The binder covers a largely greasy patch on a Trm112 family protein from a Calditrichota bacterium. The patch takes in a helix near the start of the target chain, the loop after it, and a second loop farther along.

Target sequence: MLNPQLLEMLSCANCKGPLEVVATEPERNDGKLLCRRCGLAYIVTDGLPNMLPEQAEKIETPEDQSGDA

Starting binder, a 94-residue minibinder: GPLRFESLIVRDGDFYDGTIILYEGDRIINALASRSSSEEDIYNRHSALAMWLGYMMAKRRYPNDPRIQDEKYDKMYKLLPTPKAKEIFKMLTQ

Folding the sequences together gives this model.
Amino acid sequence: MLNPQLLEMLSCANCKGPLEVVATEPERNDGKLLCRRCGLAYIVTDGLPNMLPEQAEKIETPEDQSGDA
Amino acid sequence: GPLRFESLIVRDGDFYDGTIILYEGDRIINALASRSSSEEDIYNRHSALAMWLGYMMAKRRYPNDPRIQDEKYDKMYKLLPTPKAKEIFKMLTQ
Repeated sequence: MLNPQLLEMLSCANCKGPLEVVATEPERNDGKLLCRRCGLAYIVTDGLPNMLPEQAEKIETPEDQSGDA
Repeated sequence: GPLRFESLIVRDGDFYDGTIILYEGDRIINALASRSSSEEDIYNRHSALAMWLGYMMAKRRYPNDPRIQDEKYDKMYKLLPTPKAKEIFKMLTQ
């Protein structure tokens, strides 16, 4: 299970905004930290986040729903 | 290559932005970022996060050494500069 105390302390390394948690492999403490403002998902492996923006996954954001390219 | 950390706190208006960067040799391999409106809070968080990251890297480098959870943890806990930083580190390692 991902540590909620850690998540409350972290901010997006790109925009400093809030992050949202998505657990992908709970038994392995794997998951993602989503920055919806930037459209980035930082990867969490075995409870350890990697918050390098260049290694983050690109995700769909509300920007896509608003019609921007 | 050797692991090393760089830590930086900068003021951005009413906020303090903290960044911890982990290097292996000359290559950046990880980062953690945090933000607080309190100088005291960001100091306590940053100290605990840096120590926690060091603890997690030790566990990954020495997965077959059971003393990491006992001896290394205790030494790192004692080195934290404030009671609040110690409390945060304890919560992160639970």

At the start, the binder's third strand makes backbone hydrogen bonds with target S11, N50 and M51. Its first and third helices rest against target L6, M9, L48 and P49. All structures and binding outcomes here come from computational prediction, and none has been measured in an experiment.

Each variant is made from the baseline, meaning the best design so far, and is compared with it. Substitutions are always in the binder, and they carry forward only when the variant ranks higher.

What happens with M91Q+L92K, at the end of helix 3?

Result: Predicted binding is reduced. Binder M91 lay against target Q5 and hydrogen bonded to target N3, while glutamine only grazes them. Lysine keeps L92's contacts with target L6 and M9 and adds hydrogen bonds to target N3 and Q5. Placing polar groups beside the greasy helix may cost more than those bonds return.

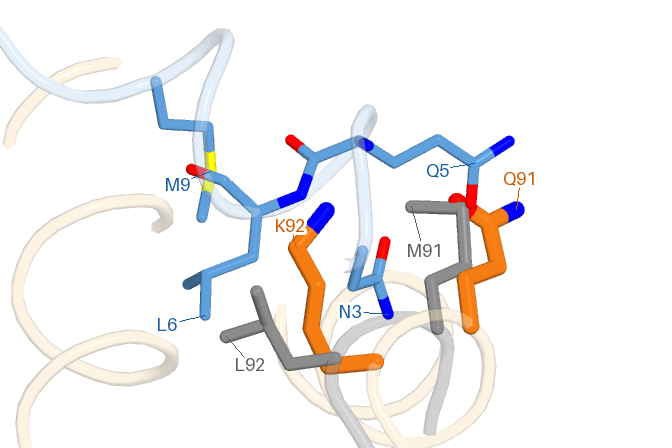
M91Q+L92K near target N3, Q5, L6 and M9, with old side chains in gray, new ones in orange and target residues in blue. Each close-up shows one of several predicted models, with close polar atoms joined by dashes; the description keeps to bonds found in a majority of the models.

How does N30R+L32M, in strand 3, compare?

Result: Computed binding goes down. Binder N30 hydrogen bonded to the backbone of target P49 and M51; arginine lies against target L48 and N50 without those bonds. Binder L32 touched target L10, P49 and M51, and methionine keeps only P49. Either loss could be responsible.

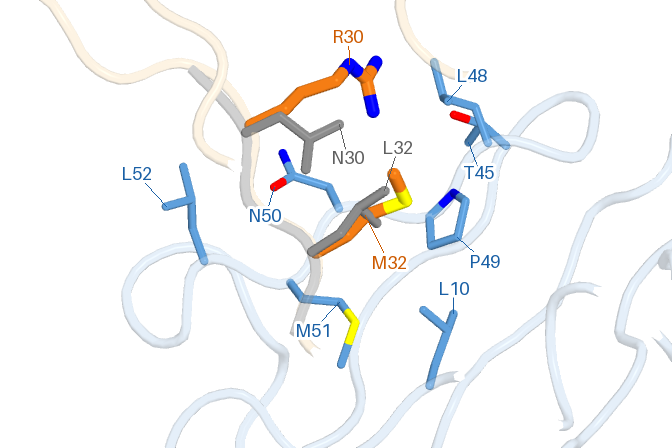
N30R+L32M beside target L10 and the stretch from L48 to L52.

What does N30H+L49Q do, in strand 3 and helix 1?

Result: The variant ranks lower. Histidine keeps the hydrogen bond to target P49 but loses the one to target M51. Binder position 49 only brushes target M9 and L10, before and after. A bulkier residue at 30 or a polar one beside those greasy side chains could account for the drop.

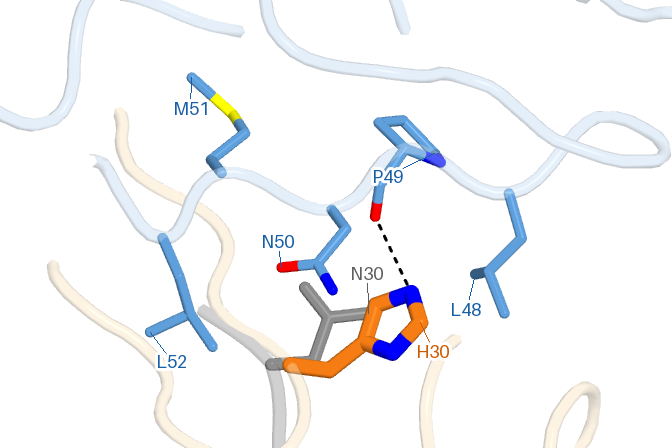
N30H with target L48, P49, N50, M51 and L52.

How does N30F+L32H, in strand 3, fare?

Result: The predicted loss is large. No reliable placement of the binder emerges, so the new contacts are unknown. Phenylalanine cannot make asparagine's side-chain hydrogen bonds, and histidine brings a polar ring to where leucine met target L10, P49 and M51. Both plausibly suit their surroundings poorly.

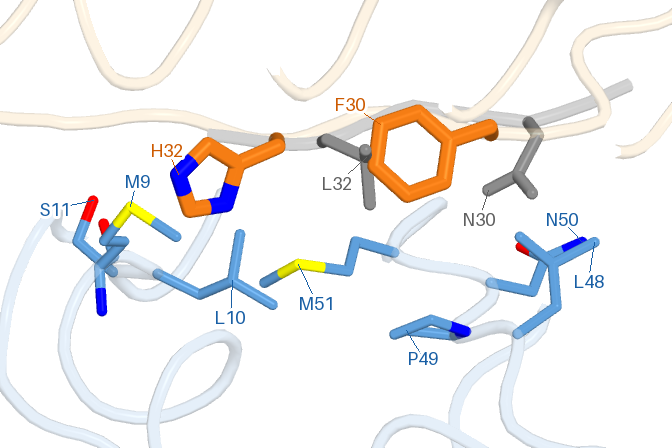
N30F+L32H laid onto the baseline's pose, near target M9 to S11 and L48 to M51.

What follows from R35M+L92T, in strand 3 and helix 3?

Result: Predicted binding is weaker. Binder R35 lay along target K16, which methionine hardly reaches. The smaller, more polar threonine at 92 keeps target L6 but lets go of target M9. Binder T19 also loses its hydrogen bond to target K16, so no single cause stands out.

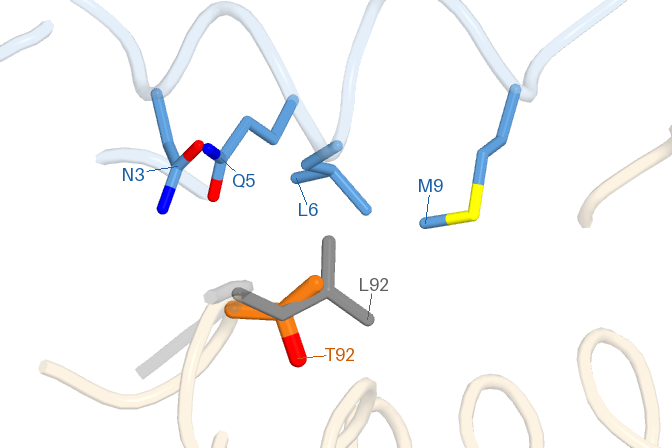
L92T with target N3, Q5, L6 and M9.

What happens with F5L+S34L, in strands 1 and 3?

Result: Predicted binding is improved, and this variant becomes the baseline. Binder position 5 has no steady target contact with either residue. S34 had a backbone hydrogen bond to target S11, whereas leucine only skims target M9, L10 and S11. Binder R35 now bonds to target S11 and binder L49 settles against target M9, although binder N30 loses its bond to target M51. Leucine may suit this greasy neighborhood better than serine, but the two substitutions cannot be separated.

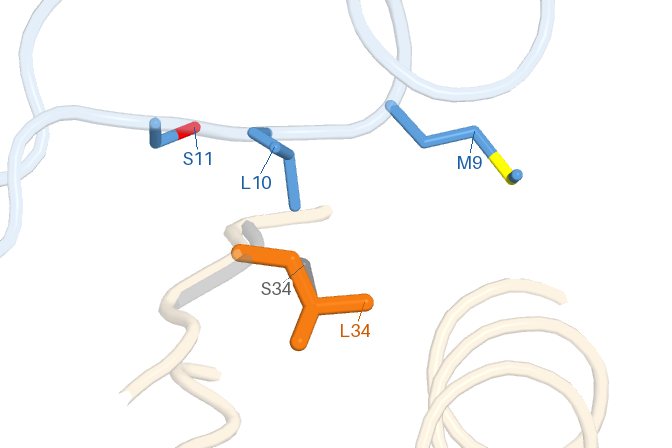
S34L with target M9, L10 and S11.

How does R45K+L49A, in helix 1, compare?

Result: Predicted binding is essentially unchanged. Lysine rests on target M9 as arginine did, while the short alanine mostly withdraws from it. Binder L34 moves against that methionine, perhaps compensating. A salt bridge between binder R60 and target D46, present in the baseline, disappears without evident cost.

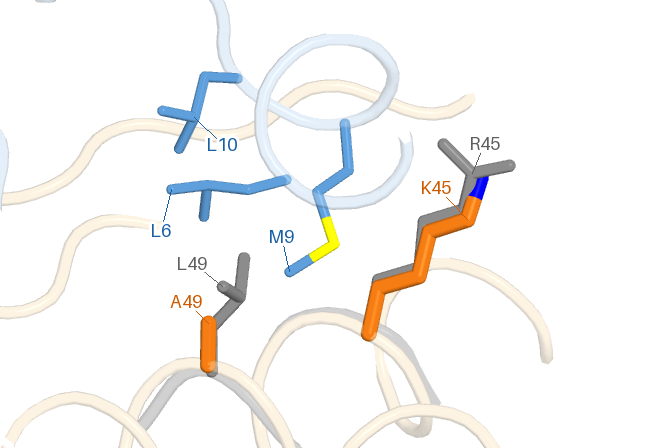
R45K+L49A near target L6, M9 and L10.

What does L32F+A33N do, in strand 3?

Result: Computed binding goes down. Phenylalanine adds target L10 and L48 to leucine's contacts. Asparagine keeps alanine's backbone pairing with target S11 and gains a hydrogen bond to target K16. However, binder I28 leaves target L52 and binder I29 loses its bond to target N50, so extra contacts at the substituted sites are no guarantee of a predicted gain.

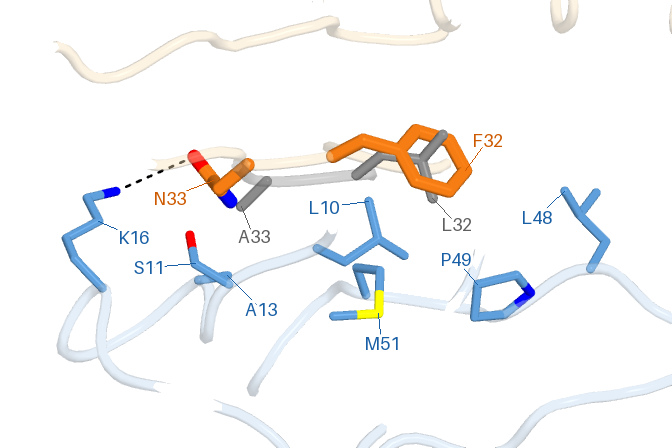
L32F+A33N with target L10, S11, A13, K16, L48, P49 and M51.

How does L32F+L92V, in strand 3 and helix 3, fare?

Result: It ranks about level with the baseline. Phenylalanine again adds target L10, and valine keeps target L6 while trading M9 for Q5 and a backbone bond to N3. The contacts of binder I28 and I29 are lost here too, which makes A33N the likelier cause of the previous drop.

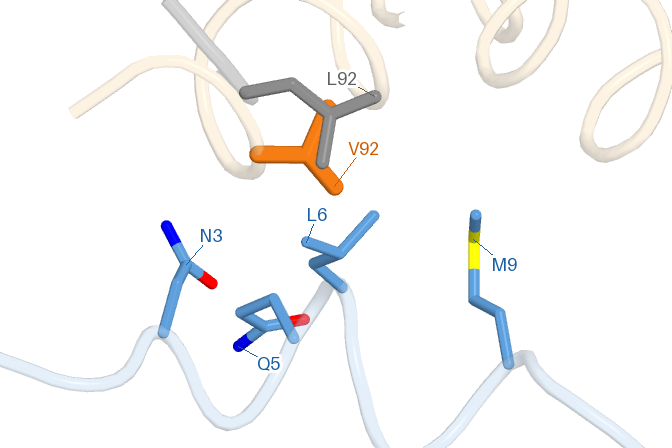
L92V with target N3, Q5, L6 and M9.

What follows from D17I+R45E, in strand 2 and helix 1?

Result: Computed binding holds roughly steady. Isoleucine lies against target K16 as aspartate did, and glutamate lies against target M9 as arginine did. With one charge removed and another reversed, both contacts seem to depend on the carbon parts of the side chains.

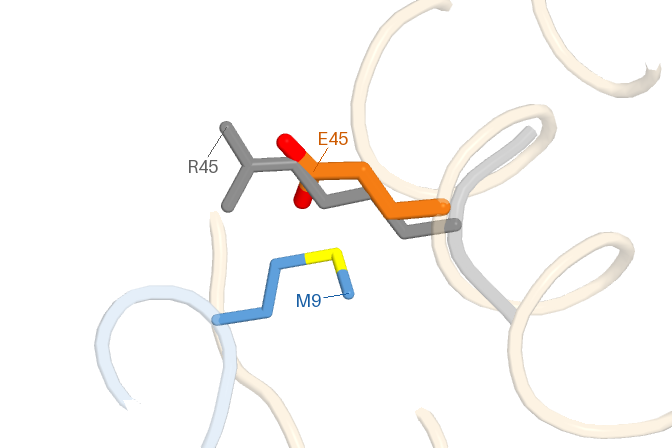
R45E beside target M9.

What happens with L49F+L53W, in helix 1?

Result: Predicted binding is much weaker. Phenylalanine keeps target M9 and adds target L10, while tryptophan, like the leucine before it, scarcely meets target L48. Binder I28 and A31 leave target L52, and binder I29 loses its bond to target N50. Two large rings may crowd the binder's own packing, though the contacts do not explain the size of the drop.

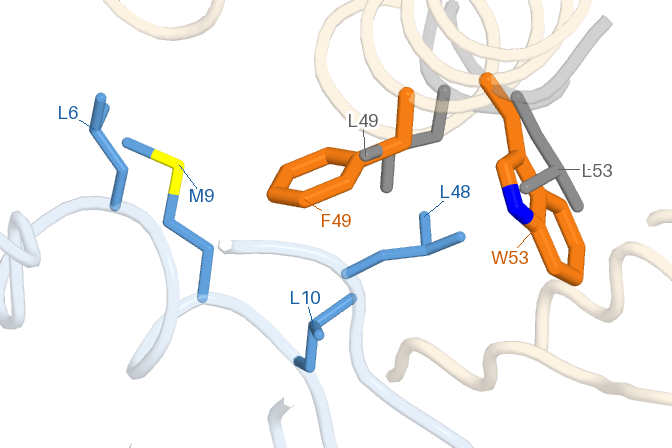
L49F+L53W near target L6, M9, L10 and L48.

How does P2E+N30Q, in the opening loop and strand 3, compare?

Result: This is a predicted loss. Binder position 2 makes no lasting target contact either way. Glutamine retains asparagine's hydrogen bond to target P49 and adds one to target N50, so the contacts offer no explanation. Every variant that replaces N30 has ranked lower, suggesting a preference for the short amide, although each carried a second substitution.

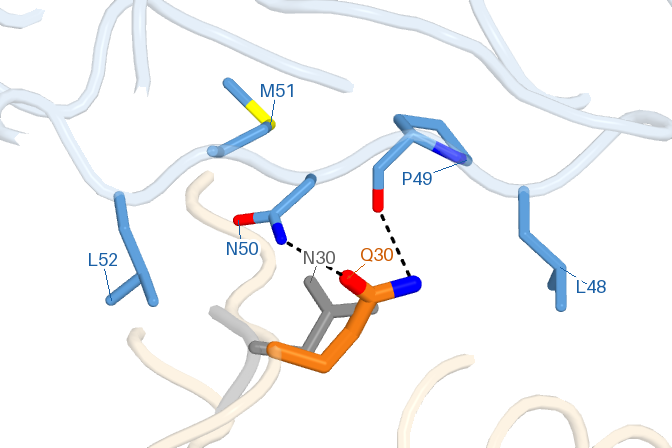
N30Q with target L48, P49, N50, M51 and L52.

What does I28P+R45K do, in strand 3 and helix 1?

Result: Computed binding goes up, and both substitutions join the baseline. Proline rests on target L52 as isoleucine did, and lysine replaces arginine against target M9, so the contacts show no reason for the gain. Proline restricts the backbone and may hold the start of the strand in a suitable shape. R45K brought no gain earlier, but it was then paired with L49A and cannot be dismissed.

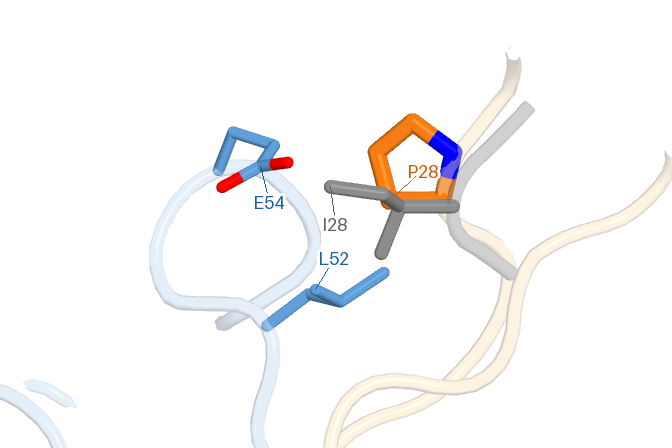
I28P with target L52 and E54.

How does Y23F+W52F, in strand 2 and helix 1, fare?

Result: The ranking stays about the same. Binder position 23 has no consistent contact before or after. The smaller ring at 52 keeps target L6 and L48 but gives up target P49. Binder L53, M56 and M57 close in on target L48, possibly making up the difference.

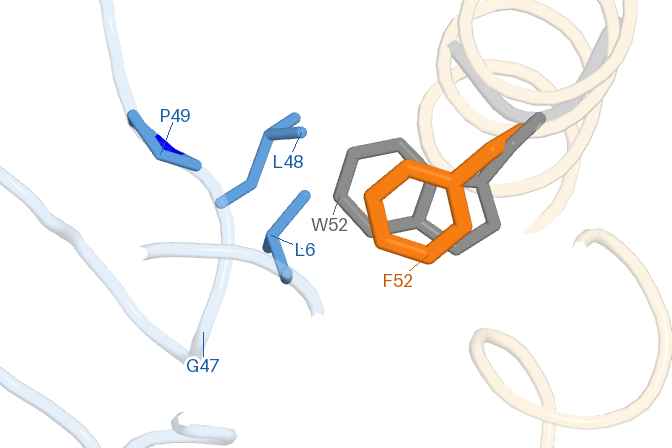
W52F with target L6, G47, L48 and P49.

What follows from A31P+L49A, in strand 3 and helix 1?

Result: Computed binding falls sharply. Proline keeps a backbone hydrogen bond with target M51 and contact with target L52, but binder I29 and N30 lose their hold on target N50. Alanine at 49 again pulls back from target M9. Because L49A was tolerated in an earlier pairing, proline is the likelier cause: it has no backbone NH to donate and may distort the paired part of the strand.

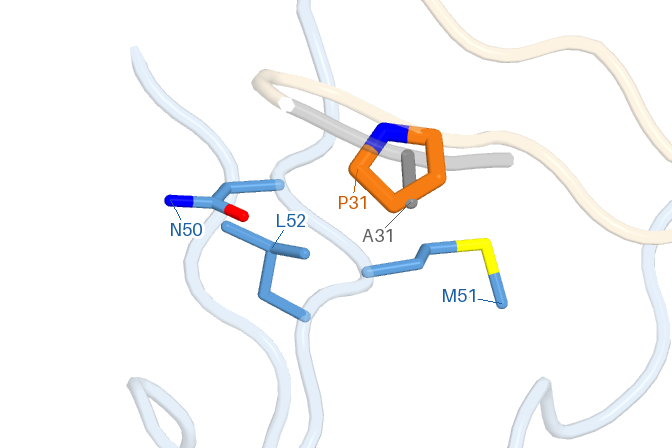
A31P with target N50, M51 and L52.

What happens with L34F+R60E, in strand 3 and helix 1?

Result: Predicted binding is about unchanged. Phenylalanine, like leucine, makes only glancing contact around target M9 and S11. Binder R60 had hydrogen bonds to the backbone of target T45 and D46, a salt bridge with D46 and contact with L48. Glutamate, which shares D46's charge, keeps none of them. These interactions may be worth less than they appear, perhaps because water competes for the polar groups.

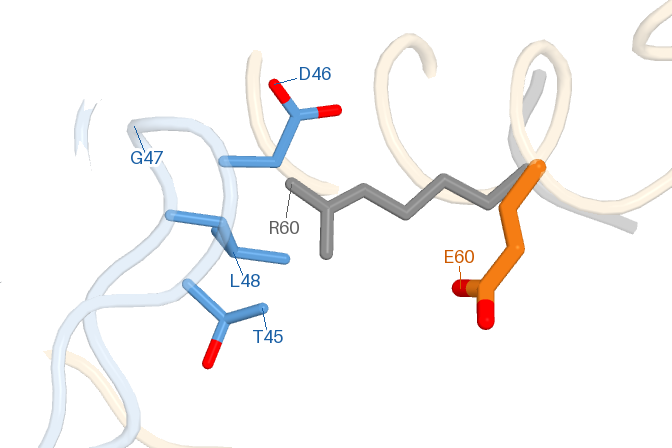
R60E with target T45, D46, G47 and L48.

How does I29F+L32V, in strand 3, compare?

Result: There is no clear predicted gain or loss. Position 29 bonds to target N50 through its backbone, which phenylalanine can do just as isoleucine did. Valine is shorter than leucine and only brushes target L10 and P49, yet it keeps the site nonpolar, which may be enough here.

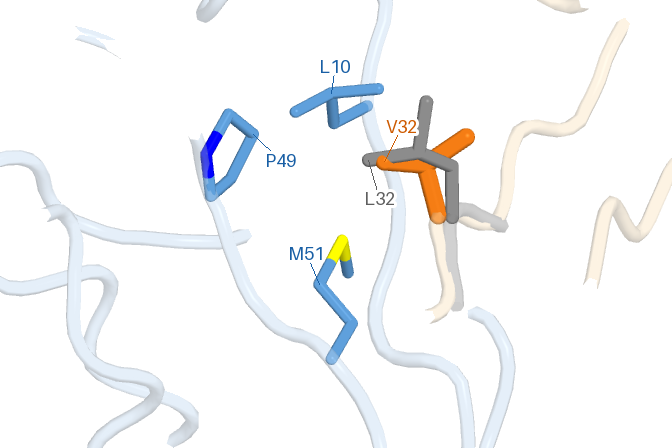
L32V with target L10, P49 and M51.

The best design overall carries F5L+S34L and I28P+R45K. It ranks higher than the start, and its interface is predicted with confidence.

Final binder: GPLRLESLIVRDGDFYDGTIILYEGDRPINALALRSSSEEDIYNKHSALAMWLGYMMAKRRYPNDPRIQDEKYDKMYKLLPTPKAKEIFKMLTQ

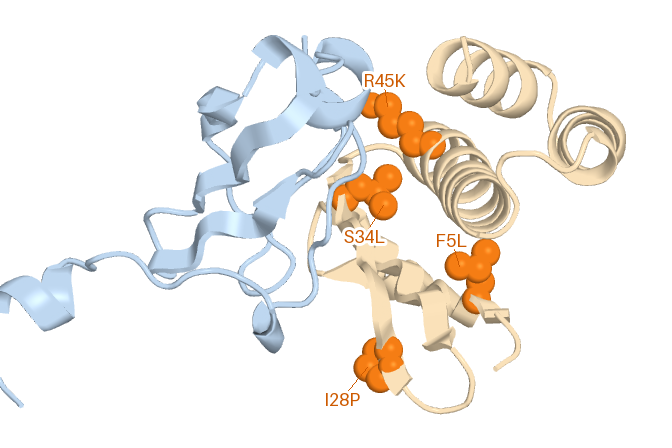
The final complex, with the target in pale blue, the binder in pale orange and the side chains that differ from the start as orange spheres.

The predictions favor a binder whose third strand lies along the target's loops, with the backbone at positions 29, 31 and 33 bonding to target N50, M51 and S11. They favor asparagine at binder position 30, reaching the backbone of target P49, and small alanines at 31 and 33. Position 32 appears to want a hydrophobic side chain, with some freedom in size. Proline at 28 and leucine at 34 belong to the top design, though neither was tested alone.

Around the strand, the predictions favor nonpolar cover for target L6, M9 and L48, supplied by an aromatic ring at binder position 52 and aliphatic side chains at 49, 88 and 92. Charge seems to matter little at binder positions 17, 45 and 60. Since substitutions came in pairs, the cautions are inferences: avoid proline at 31, larger residues at 30, bulky rings together at 49 and 53, and polar replacements at 32, 91 and 92.